Side-chain replacements in a minibinder for a YbjN domain

A tryptophan sits on a strand of a bacterial YbjN domain-containing protein, in a patch of strands and loops with several other aromatic and acidic side chains. That protein is our target, and the binder is a 92-residue minibinder.

Target sequence: MLLTEAEIQQVLNQAQAAFPNLSNWEYNNEKNGEYFGFSIWGEFVINPNELMLRRFFITLDTYEDKWQGCLSIGQHSYLWSSADVGDAHLLDTEPSETLEEAITVLKAKMVELLAAFSVVV

Starting binder: GREIGLRFDTERGVLLIGDRRFPLRNVREIEIEVQDDGVRIYVYDRNLDPDDPPSFFWAGADEQDARHILRYLVRSNGRAPNVEPFPARIRM

Computed backbone of the complex, before any changes:
């Protein structure tokens, strides 16, 4: 599903407000090379002093008029059970009816992930 | 699980899939097919003989992996200087 310019700006504003520590927000709202409809993503550089920078990405996109979120780490290869395909995907949300719901669920899952690391350390 | 690397090398202008290198300028289209037994990536080379099948690779287990691959391709497509972006899509 393609968004209007006004809708894109609203989504950008919502994403930036929800994840203020991420930067370099980009989006794709084109038919060519796109099947999810609209996708937007922001990044956070894990360690700016590394020679080869690694980044977290948060991606929010649409599929069949619903919203989903994803947290990933961009790297040369990843530890996913599938092939070494681009980013290492840490978590995905189930589809939500609204962007606000998708963001809320994504943040809750990120908190759960971080809490799990703290307990095992 | 299946193991194949997929990465954009924007400095060298190539797409790396497993042991294969595809100059980005030669990529016409990428198709990602979700099948019962996994996910295939088809790379359509601009120089591919129309009578020949495209190269394909196994790259995942399910639709979620296919969506991850598409997101990566969409985000990466256009970060390579002087290379025309190519379409990427999922086929169920």
């Amino acid at each position: 599903m393609l968004l209007t310019e006004a809708e894109i700006q609203q989504v950008l504003n919502q994403a930036q407000a929800a994840f203020p520590n991420l930067s370099n927000w980009e989006y794709n709202n084109e038919k060519n090379g796109e099947y999810f409809g609209f996708s937007i993503w922001g990044e956070f550089v894990i360690n700016p002093n590394e020679l080869m920078l690694r980044r977290f990405f948060i991606t929010l996109d649409t599929y069949e008029d619903k919203w989903q979120g994803c947290l990933s780490i961009g790297q040369h290869s990843y530890l996913w059970s599938s092939a070494d395909v681009g980013d290492a995907h840490l978590l995905d949300t189930e589809p939500s009816e609204t962007l606000e719901e998708a963001i809320t669920v994504l943040k809750a899952k990120m908190v759960e992930l971080l809490a799990a690391f703290s307990v095992v350390v | 699980g299946r193991e194949i690397g997929l990465r954009f090398d924007t400095e060298r202008g190539v797409l790396l899939i497993g042991d294969r290198r595809f100059p980005l300028r030669n990529v016409r289209e990428i198709e990602i097919e979700v099948q019962d037994d996994g996910v295939r990536i088809y790379v359509y080379d601009r120089n591919l003989d129309p009578d020949d099948p495209p190269s394909f690779f196994w790259a995942g287990a399910d639709e979620q992996d296919a969506r991850h691959i598409l997101r990566y391709l969409v985000r990466s497509n256009g970060r390579a200087p002087n290379v025309e972006p190519f379409p990427a899509r999922i086929r169920m």

Every structure and every change in binding described here is a computational prediction, not a laboratory observation. A script picks each replacement and applies it to the best design so far, which we call the baseline.

1. The first mutant is p.Asn77Arg, in the binder's first helix. The starting design cannot be placed reliably on the target, so we cannot say what Asn77 touches. Predicted binding after the replacement is far better than that of the baseline. Arg77 hydrogen-bonds to target Asn28 and forms a salt bridge with target Glu30, probably helped by a reach and a positive charge that asparagine lacks. This mutant becomes the baseline.

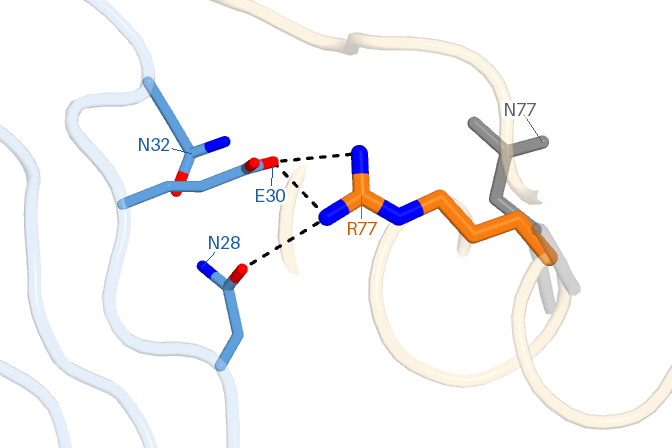
The p.Asn77Arg replacement, with the old side chain in gray, the new one in orange, and target Asn28, Glu30 and Asn32 in blue. In every panel, a dashed line is a polar contact in that particular model; the text goes by what most predictions agree on, which may be fewer bonds.

2. In the same helix, p.Arg67Ser replaces an arginine that lies against target Phe36 and Tyr63 and hydrogen-bonds to target Gln68. If we introduce it, the model predicts much looser binding. No dependable binding arrangement emerges, likely because serine is too short to reach either the rings or the glutamine. Arg67 stays.

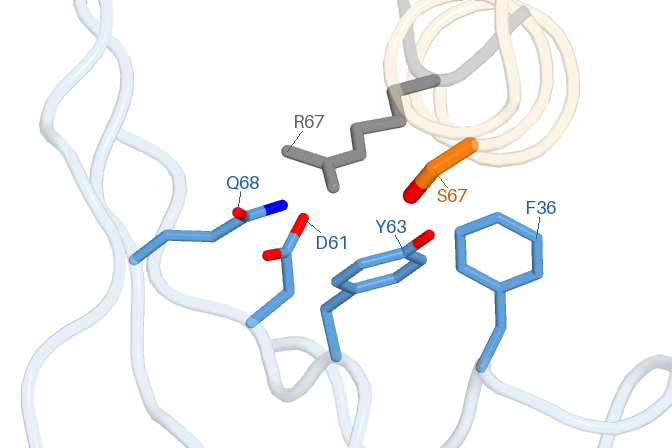
Binder p.Arg67Ser with target Phe36, Asp61, Tyr63 and Gln68.

3. The replacement p.Gln64His changes a helix residue that only grazes target Asp92. Relative to the baseline, it makes the computed interaction weaker. His64 also just brushes that aspartate, but binder His68, one turn along, loses both its hydrogen bond and its packing with it. The cost may therefore be indirect, paid by a disturbed neighbor. We keep Gln64.

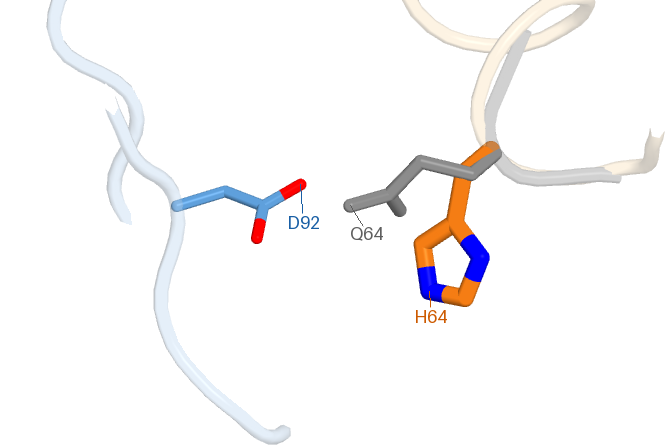
Binder p.Gln64His beside target Asp92.

4. With p.Arg79Trp, the helix exchanges an arginine that forms salt bridges with target Glu26 and Glu43 and rests on target Phe57, though close to the like charge of target Arg55. For this mutant, predicted association is strongly disfavored relative to the baseline. Its position on the target becomes uncertain. Tryptophan cannot pair with the glutamates as a cation does, which presumably outweighs any relief from repulsion. Arg79 remains.

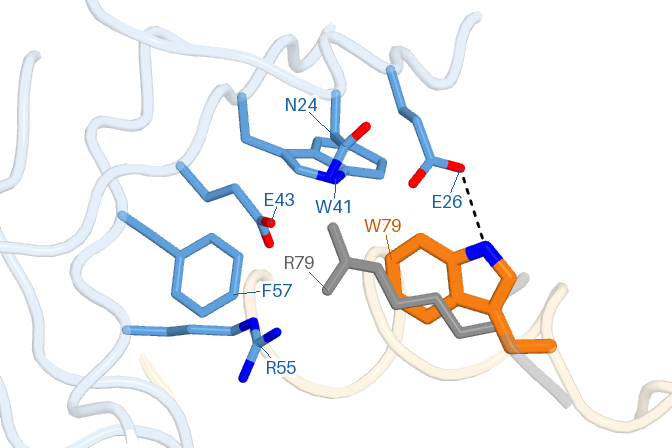
Binder p.Arg79Trp among target Glu26, Trp41, Glu43, Arg55 and Phe57.

5. Back at binder position 67, p.Arg67Phe puts a ring where arginine meets target Phe36, Tyr63 and Gln68. The mutant behaves in the model as a severely compromised binder. It has no well-defined placement, so there are no new contacts to read. Aromatic neighbors apparently do not guarantee that a ring can stand in for a flexible hydrogen-bond donor. The baseline is unchanged.

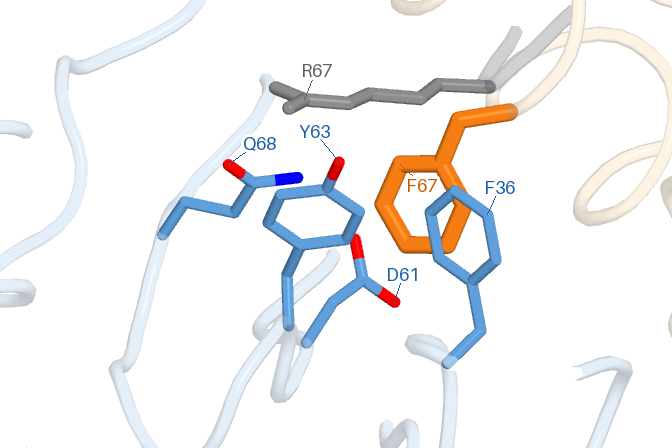
Binder p.Arg67Phe with target Phe36, Asp61, Tyr63 and Gln68.

6. The replacement p.Glu3Asp shortens a binder loop residue that has no lasting contact with the target. Predicted binding afterward is on par with that of the baseline. Asp3 finds no regular partner either, and keeping the charge at such a loosely engaged position plausibly changes little. Glu3 is retained.

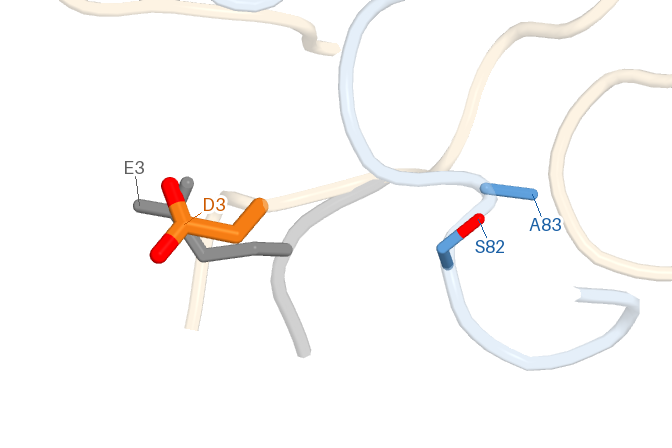
Binder p.Glu3Asp with target Ser82 and Ala83.

7. Next, p.Leu70Ser replaces a helix leucine that nestles against target Asn32 and Phe36. If we introduce it, we can expect much looser binding. Ser70 hydrogen-bonds to target Asn32, but the binder shifts. Binder Ile90 loses its backbone hydrogen bond to that asparagine, and binder Tyr72 and Met92 come away from target Asp87 and Phe36, respectively. Leucine's nonpolar bulk seems to help seat the whole interface, and it stays.

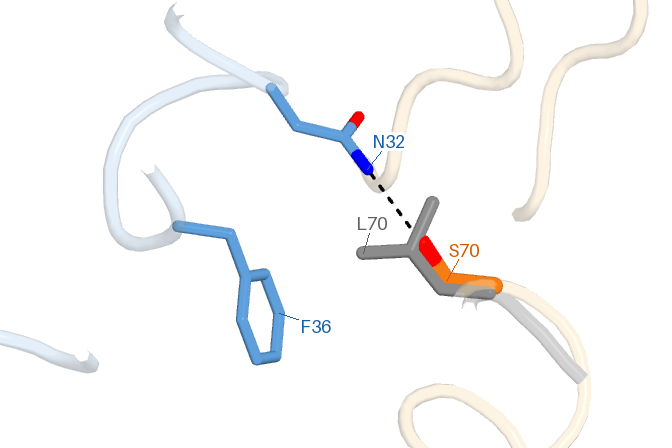
Binder p.Leu70Ser beside target Asn32 and Phe36.

8. The mutant p.Arg75Phe alters a helix arginine that lies across target Trp41 and Phe57 and forms a salt bridge with target Asp87. Relative to the baseline, the replacement makes the modelled interaction far weaker. The binder can no longer be positioned with confidence. Phenylalanine could in principle pack against the rings, but it offers the aspartate no charge, a likely cause of the loss. Arg75 is kept.

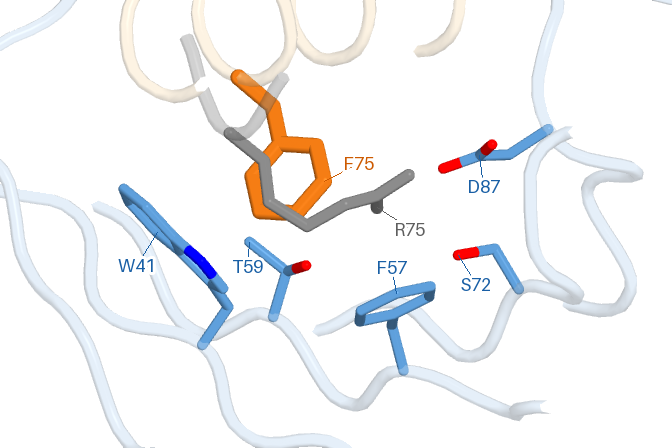
Binder p.Arg75Phe among target Trp41, Phe57 and Asp87.

9. In a strand near the binder's C terminus, p.Ala88Val enlarges a residue whose backbone hydrogen-bonds to target Asn32. For this mutant, predicted association is favored over the baseline. Val88 keeps that bond, and the changes lie elsewhere. Binder Arg7 now packs against target Gln75, binder Tyr72 hydrogen-bonds to the same glutamine while leaving target Asp87, and binder Arg79 settles against target Glu26. Valine's preference for strands may steady the binder, though the local contacts do not explain the gain. Val88 joins the baseline.

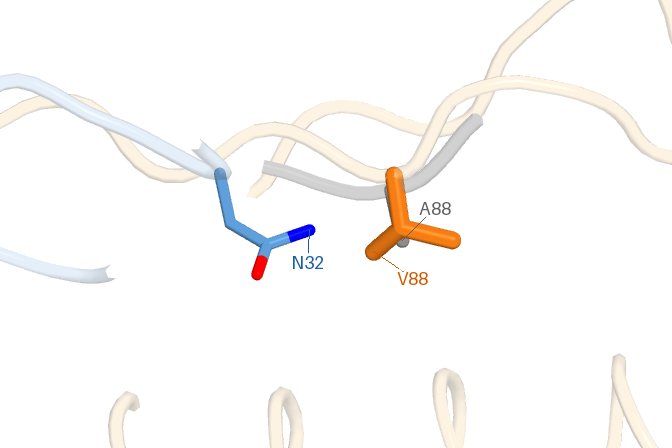
Binder p.Ala88Val beside target Asn32.

10. With p.Arg75Thr, a short polar side chain replaces the helix arginine that spans target Trp41, Phe57 and Asp87. This mutant is predicted to behave as a badly compromised binder. It yields no trustworthy arrangement on the target. Taken together with the phenylalanine result, this suggests that the position needs length combined with positive charge. Arg75 stays.

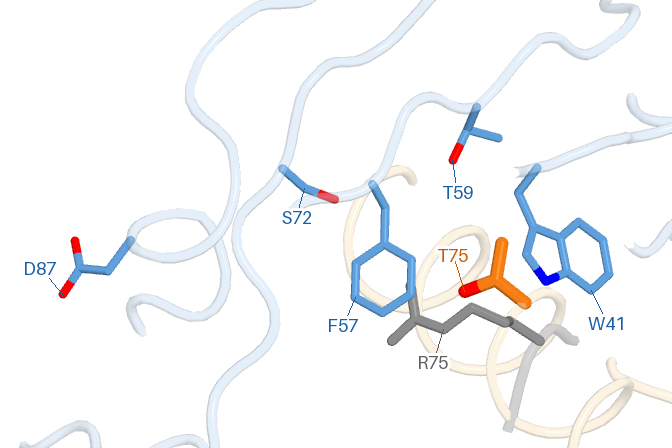
Binder p.Arg75Thr among target Trp41, Phe57 and Asp87.

11. The replacement p.Gly78Gln adds a side chain where the binder's helix only skims target Glu26. Computed binding after the change is better than that of the baseline. Gln78 lies against target Glu26 and Trp41, and binder Met92 gains contact with target Tyr35. Glutamine probably fills space that glycine leaves empty, and it is also generally more comfortable in a helix. It is carried forward along with Arg77 and Val88.

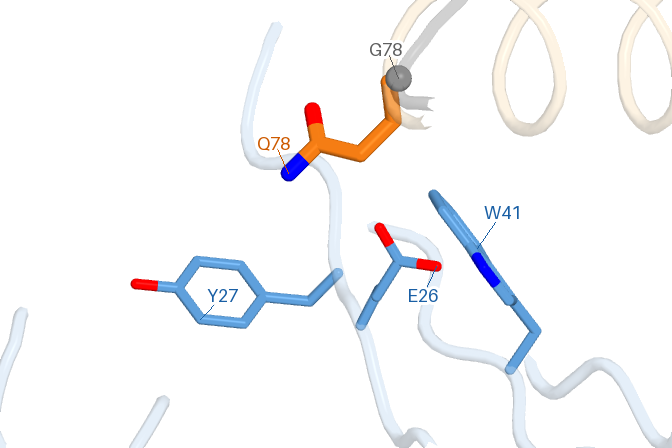
Binder p.Gly78Gln with target Glu26, Tyr27 and Trp41.

12. In the current baseline, binder Glu3 rests against target Ala83, and p.Glu3Ile makes this loop residue nonpolar. If we introduce it, predicted binding holds about steady. Ile3 has no persistent target contact, and binder Met92 lets go of target Tyr35, so neither contact appears to be worth much. The baseline keeps Glu3.

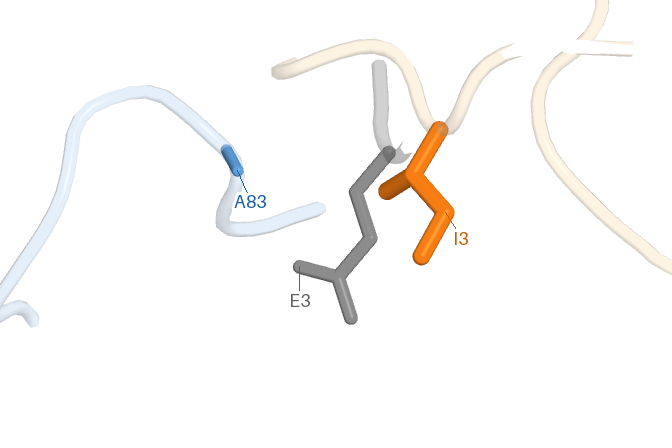
Binder p.Glu3Ile with target Ala83.

13. The mutant p.Ile90Asn changes a strand residue that shares a backbone-to-backbone hydrogen bond with target Asn32 and leans on target Phe36. Relative to the baseline, it makes the predicted interaction far weaker. Asn90 keeps the backbone bond but not the packing. Binder Arg77 and Val88 lose their hydrogen bonds to target Asn28 and Asn32, and binder Arg71 leaves target Thr59, although binder Gln78 gains a bond to the backbone of target Tyr27. A polar amide is probably a poor cover for the phenylalanine ring. Ile90 remains.

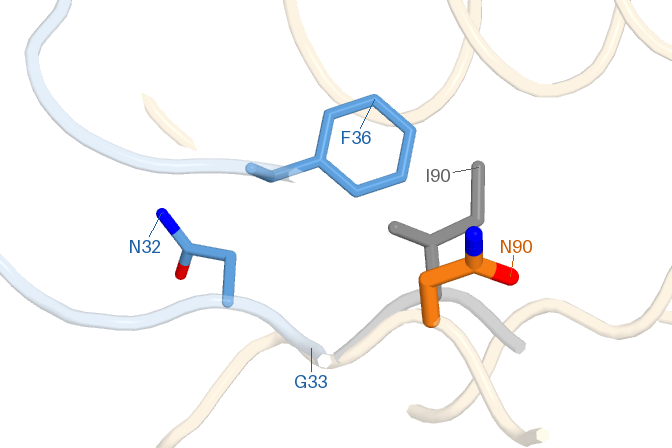
Binder p.Ile90Asn with target Asn32, Gly33 and Phe36.

14. With p.Glu3Pro, proline replaces the loop glutamate that touches target Ala83. For this mutant, modelled association is disfavored relative to the baseline. Pro3 makes no lasting target contact, and binder Met92 parts from target Tyr35. Isoleucine shows the same losses without a penalty, so the contacts do not explain this result, and proline's restricted backbone may be responsible. Glu3 stays.

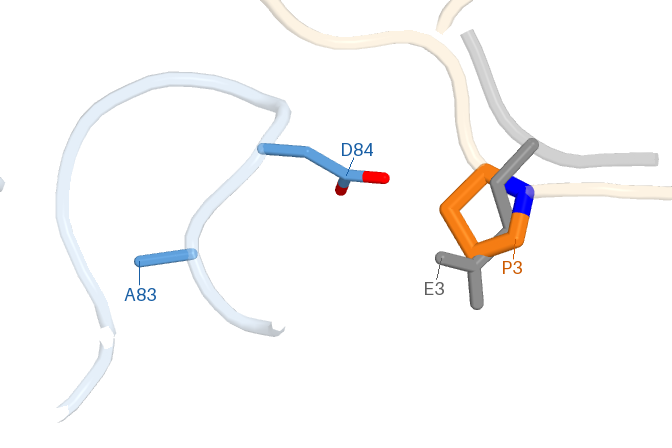
Binder p.Glu3Pro with target Ala83 and Asp84.

15. The replacement p.Arg71Asn changes a helix arginine that packs against target Thr59 and Cys70 and forms salt bridges with target Asp61 and Asp92. In the model, the mutant behaves as a binder roughly equivalent to the baseline. Asn71 contacts target Thr59 and Asp61, hydrogen-bonding to the latter. Binder Arg67 takes up a salt bridge with that aspartate and moves its packing from target Tyr63 to Gln68, while binder His68 and Met92 lose some packing. The new polar contacts may make up for the missing charge. With no clear gain, Arg71 is retained.

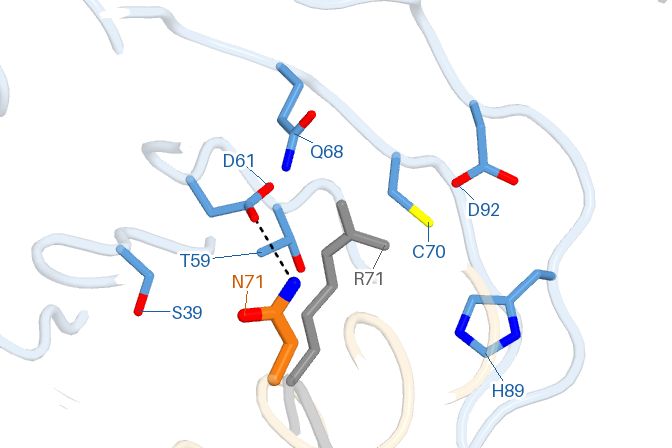
Binder p.Arg71Asn among target Thr59, Asp61, Gln68, Cys70 and Asp92.

16. Now p.Arg67Phe is applied to the baseline containing Gln78 and Val88, where binder Arg67 lies against target Phe36 and Tyr63 and hydrogen-bonds to target Tyr63 and Gln68. Predicted binding after the replacement is far worse than that of the baseline. Phe67 packs against target Tyr35 and Phe36, but binder Met92 loses those same partners and arginine's hydrogen bonds are gone. A new contact between binder Trp58 and target Val85 apparently cannot compensate. Arg67 is kept.

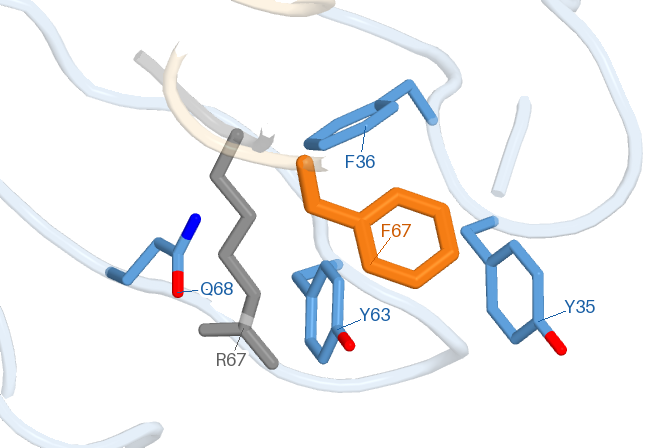
Binder p.Arg67Phe with target Tyr35, Phe36, Tyr63 and Gln68.

17. The mutant p.His68Tyr enlarges a helix residue that sits against target His89 and Asp92 and hydrogen-bonds to the aspartate. If we introduce it, the prediction is much looser binding. Tyr68 makes the same kinds of contact, yet target Gln75 loses its hydrogen bond with the backbone of binder Leu6 and its packing with binder Tyr72. Perhaps the larger ring fits only by straining another part of the interface. His68 stays.

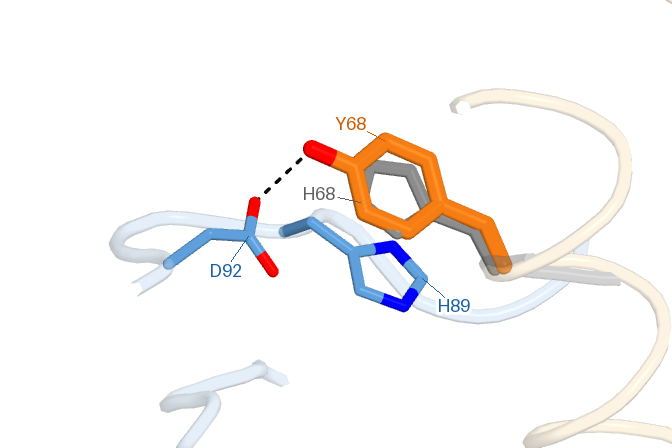
Binder p.His68Tyr beside target His89 and Asp92.

18. With p.Leu70Thr, a smaller branched residue replaces the helix leucine that touches target Asn32 and Phe36. Relative to the baseline, this makes the computed interaction weaker. Thr70 holds only the Phe36 contact, and binder Met92 slips off that ring, although binder Glu63 reaches target Tyr63 and binder Gln78 bonds to the backbone of target Tyr27. Threonine's methyl group may preserve some packing that serine cannot, while still falling short of leucine. We keep Leu70.

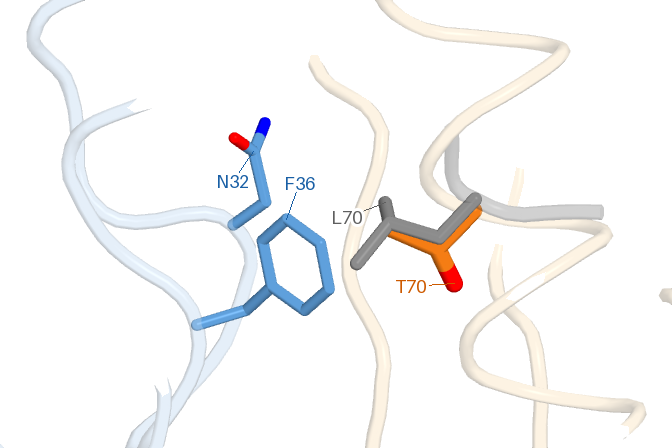
Binder p.Leu70Thr beside target Asn32 and Phe36.

19. The replacement p.Arg71Val puts a short nonpolar side chain where the helix arginine meets target Thr59, Asp61, Cys70 and Asp92. For this mutant, predicted association is strongly disfavored relative to the baseline. No reliable complex emerges. Unlike arginine or asparagine, valine has no side-chain hydrogen bond to offer the aspartates, and it is less suited to a helix than arginine, so both effects may contribute. Arg71 remains.

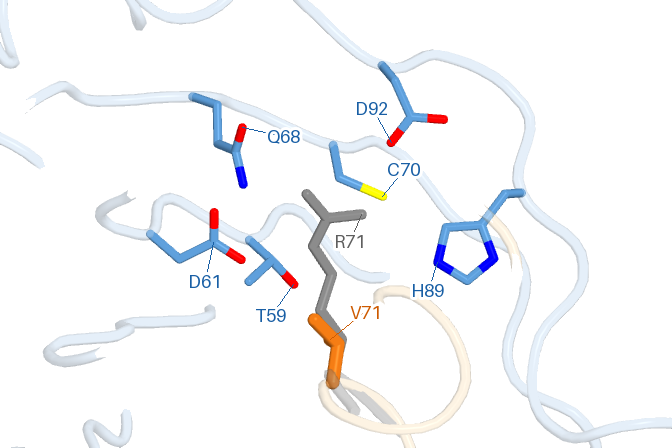
Binder p.Arg71Val, laid onto the earlier design's pose, with target Thr59, Asp61, Cys70 and Asp92.

The best design overall is the mutant from step 11, p.Asn77Arg/p.Gly78Gln/p.Ala88Val, which is predicted to bind far better than the start and has a confidently modelled interface.

Final binder: GREIGLRFDTERGVLLIGDRRFPLRNVREIEIEVQDDGVRIYVYDRNLDPDDPPSFFWAGADEQDARHILRYLVRSRQRAPNVEPFPVRIRM

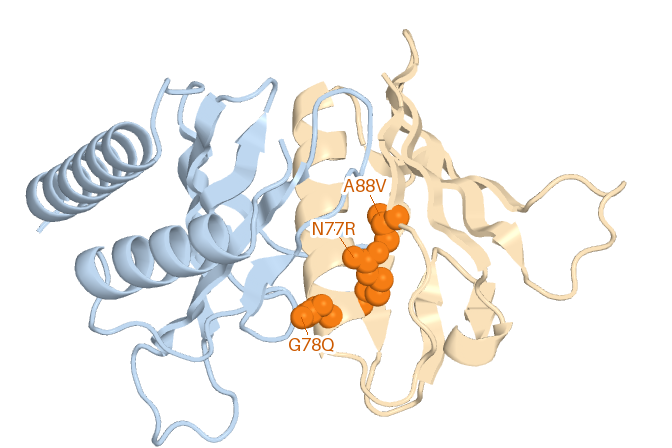
The whole final complex, with the target in pale blue, the binder in pale orange, and the side chains that differ from the start as orange spheres.

So what does this target want? Above all, the predictions favor a helix that lays long, positive side chains across its aromatic and acidic surface. Binder Arg75 covers target Trp41 and Phe57 while pairing with Asp87, binder Arg77 meets target Asn28 and Glu30, and binder Arg79 pairs with target Glu26 and Glu43. Binder Arg67 combines packing and hydrogen bonding around target Phe36, Tyr63 and Gln68. Binder position 71 seems to need a polar partner for target Asp61, with either arginine or asparagine serving.

Around target Phe36, the predictions favor sizable nonpolar side chains, as in binder Leu70 and Ile90. They also prefer glutamine to glycine at binder position 78, beside target Trp41, and valine to alanine at binder position 88. Backbone hydrogen bonds attach both ends of the binder, joining its residues 5 and 6 to the target loop from Ser82 to Gly86, and its residues 88 and 90 to target Asn32.

The binder replacements to avoid, by these predictions, are phenylalanine or a short polar residue at 67 or 75, tryptophan at 79, valine at 71, and small polar residues at 70 or 90. Near target Asp92, binder Gln64 is preferred to histidine and binder His68 to tyrosine. Binder position 3 is more forgiving, accepting aspartate or isoleucine, though not proline.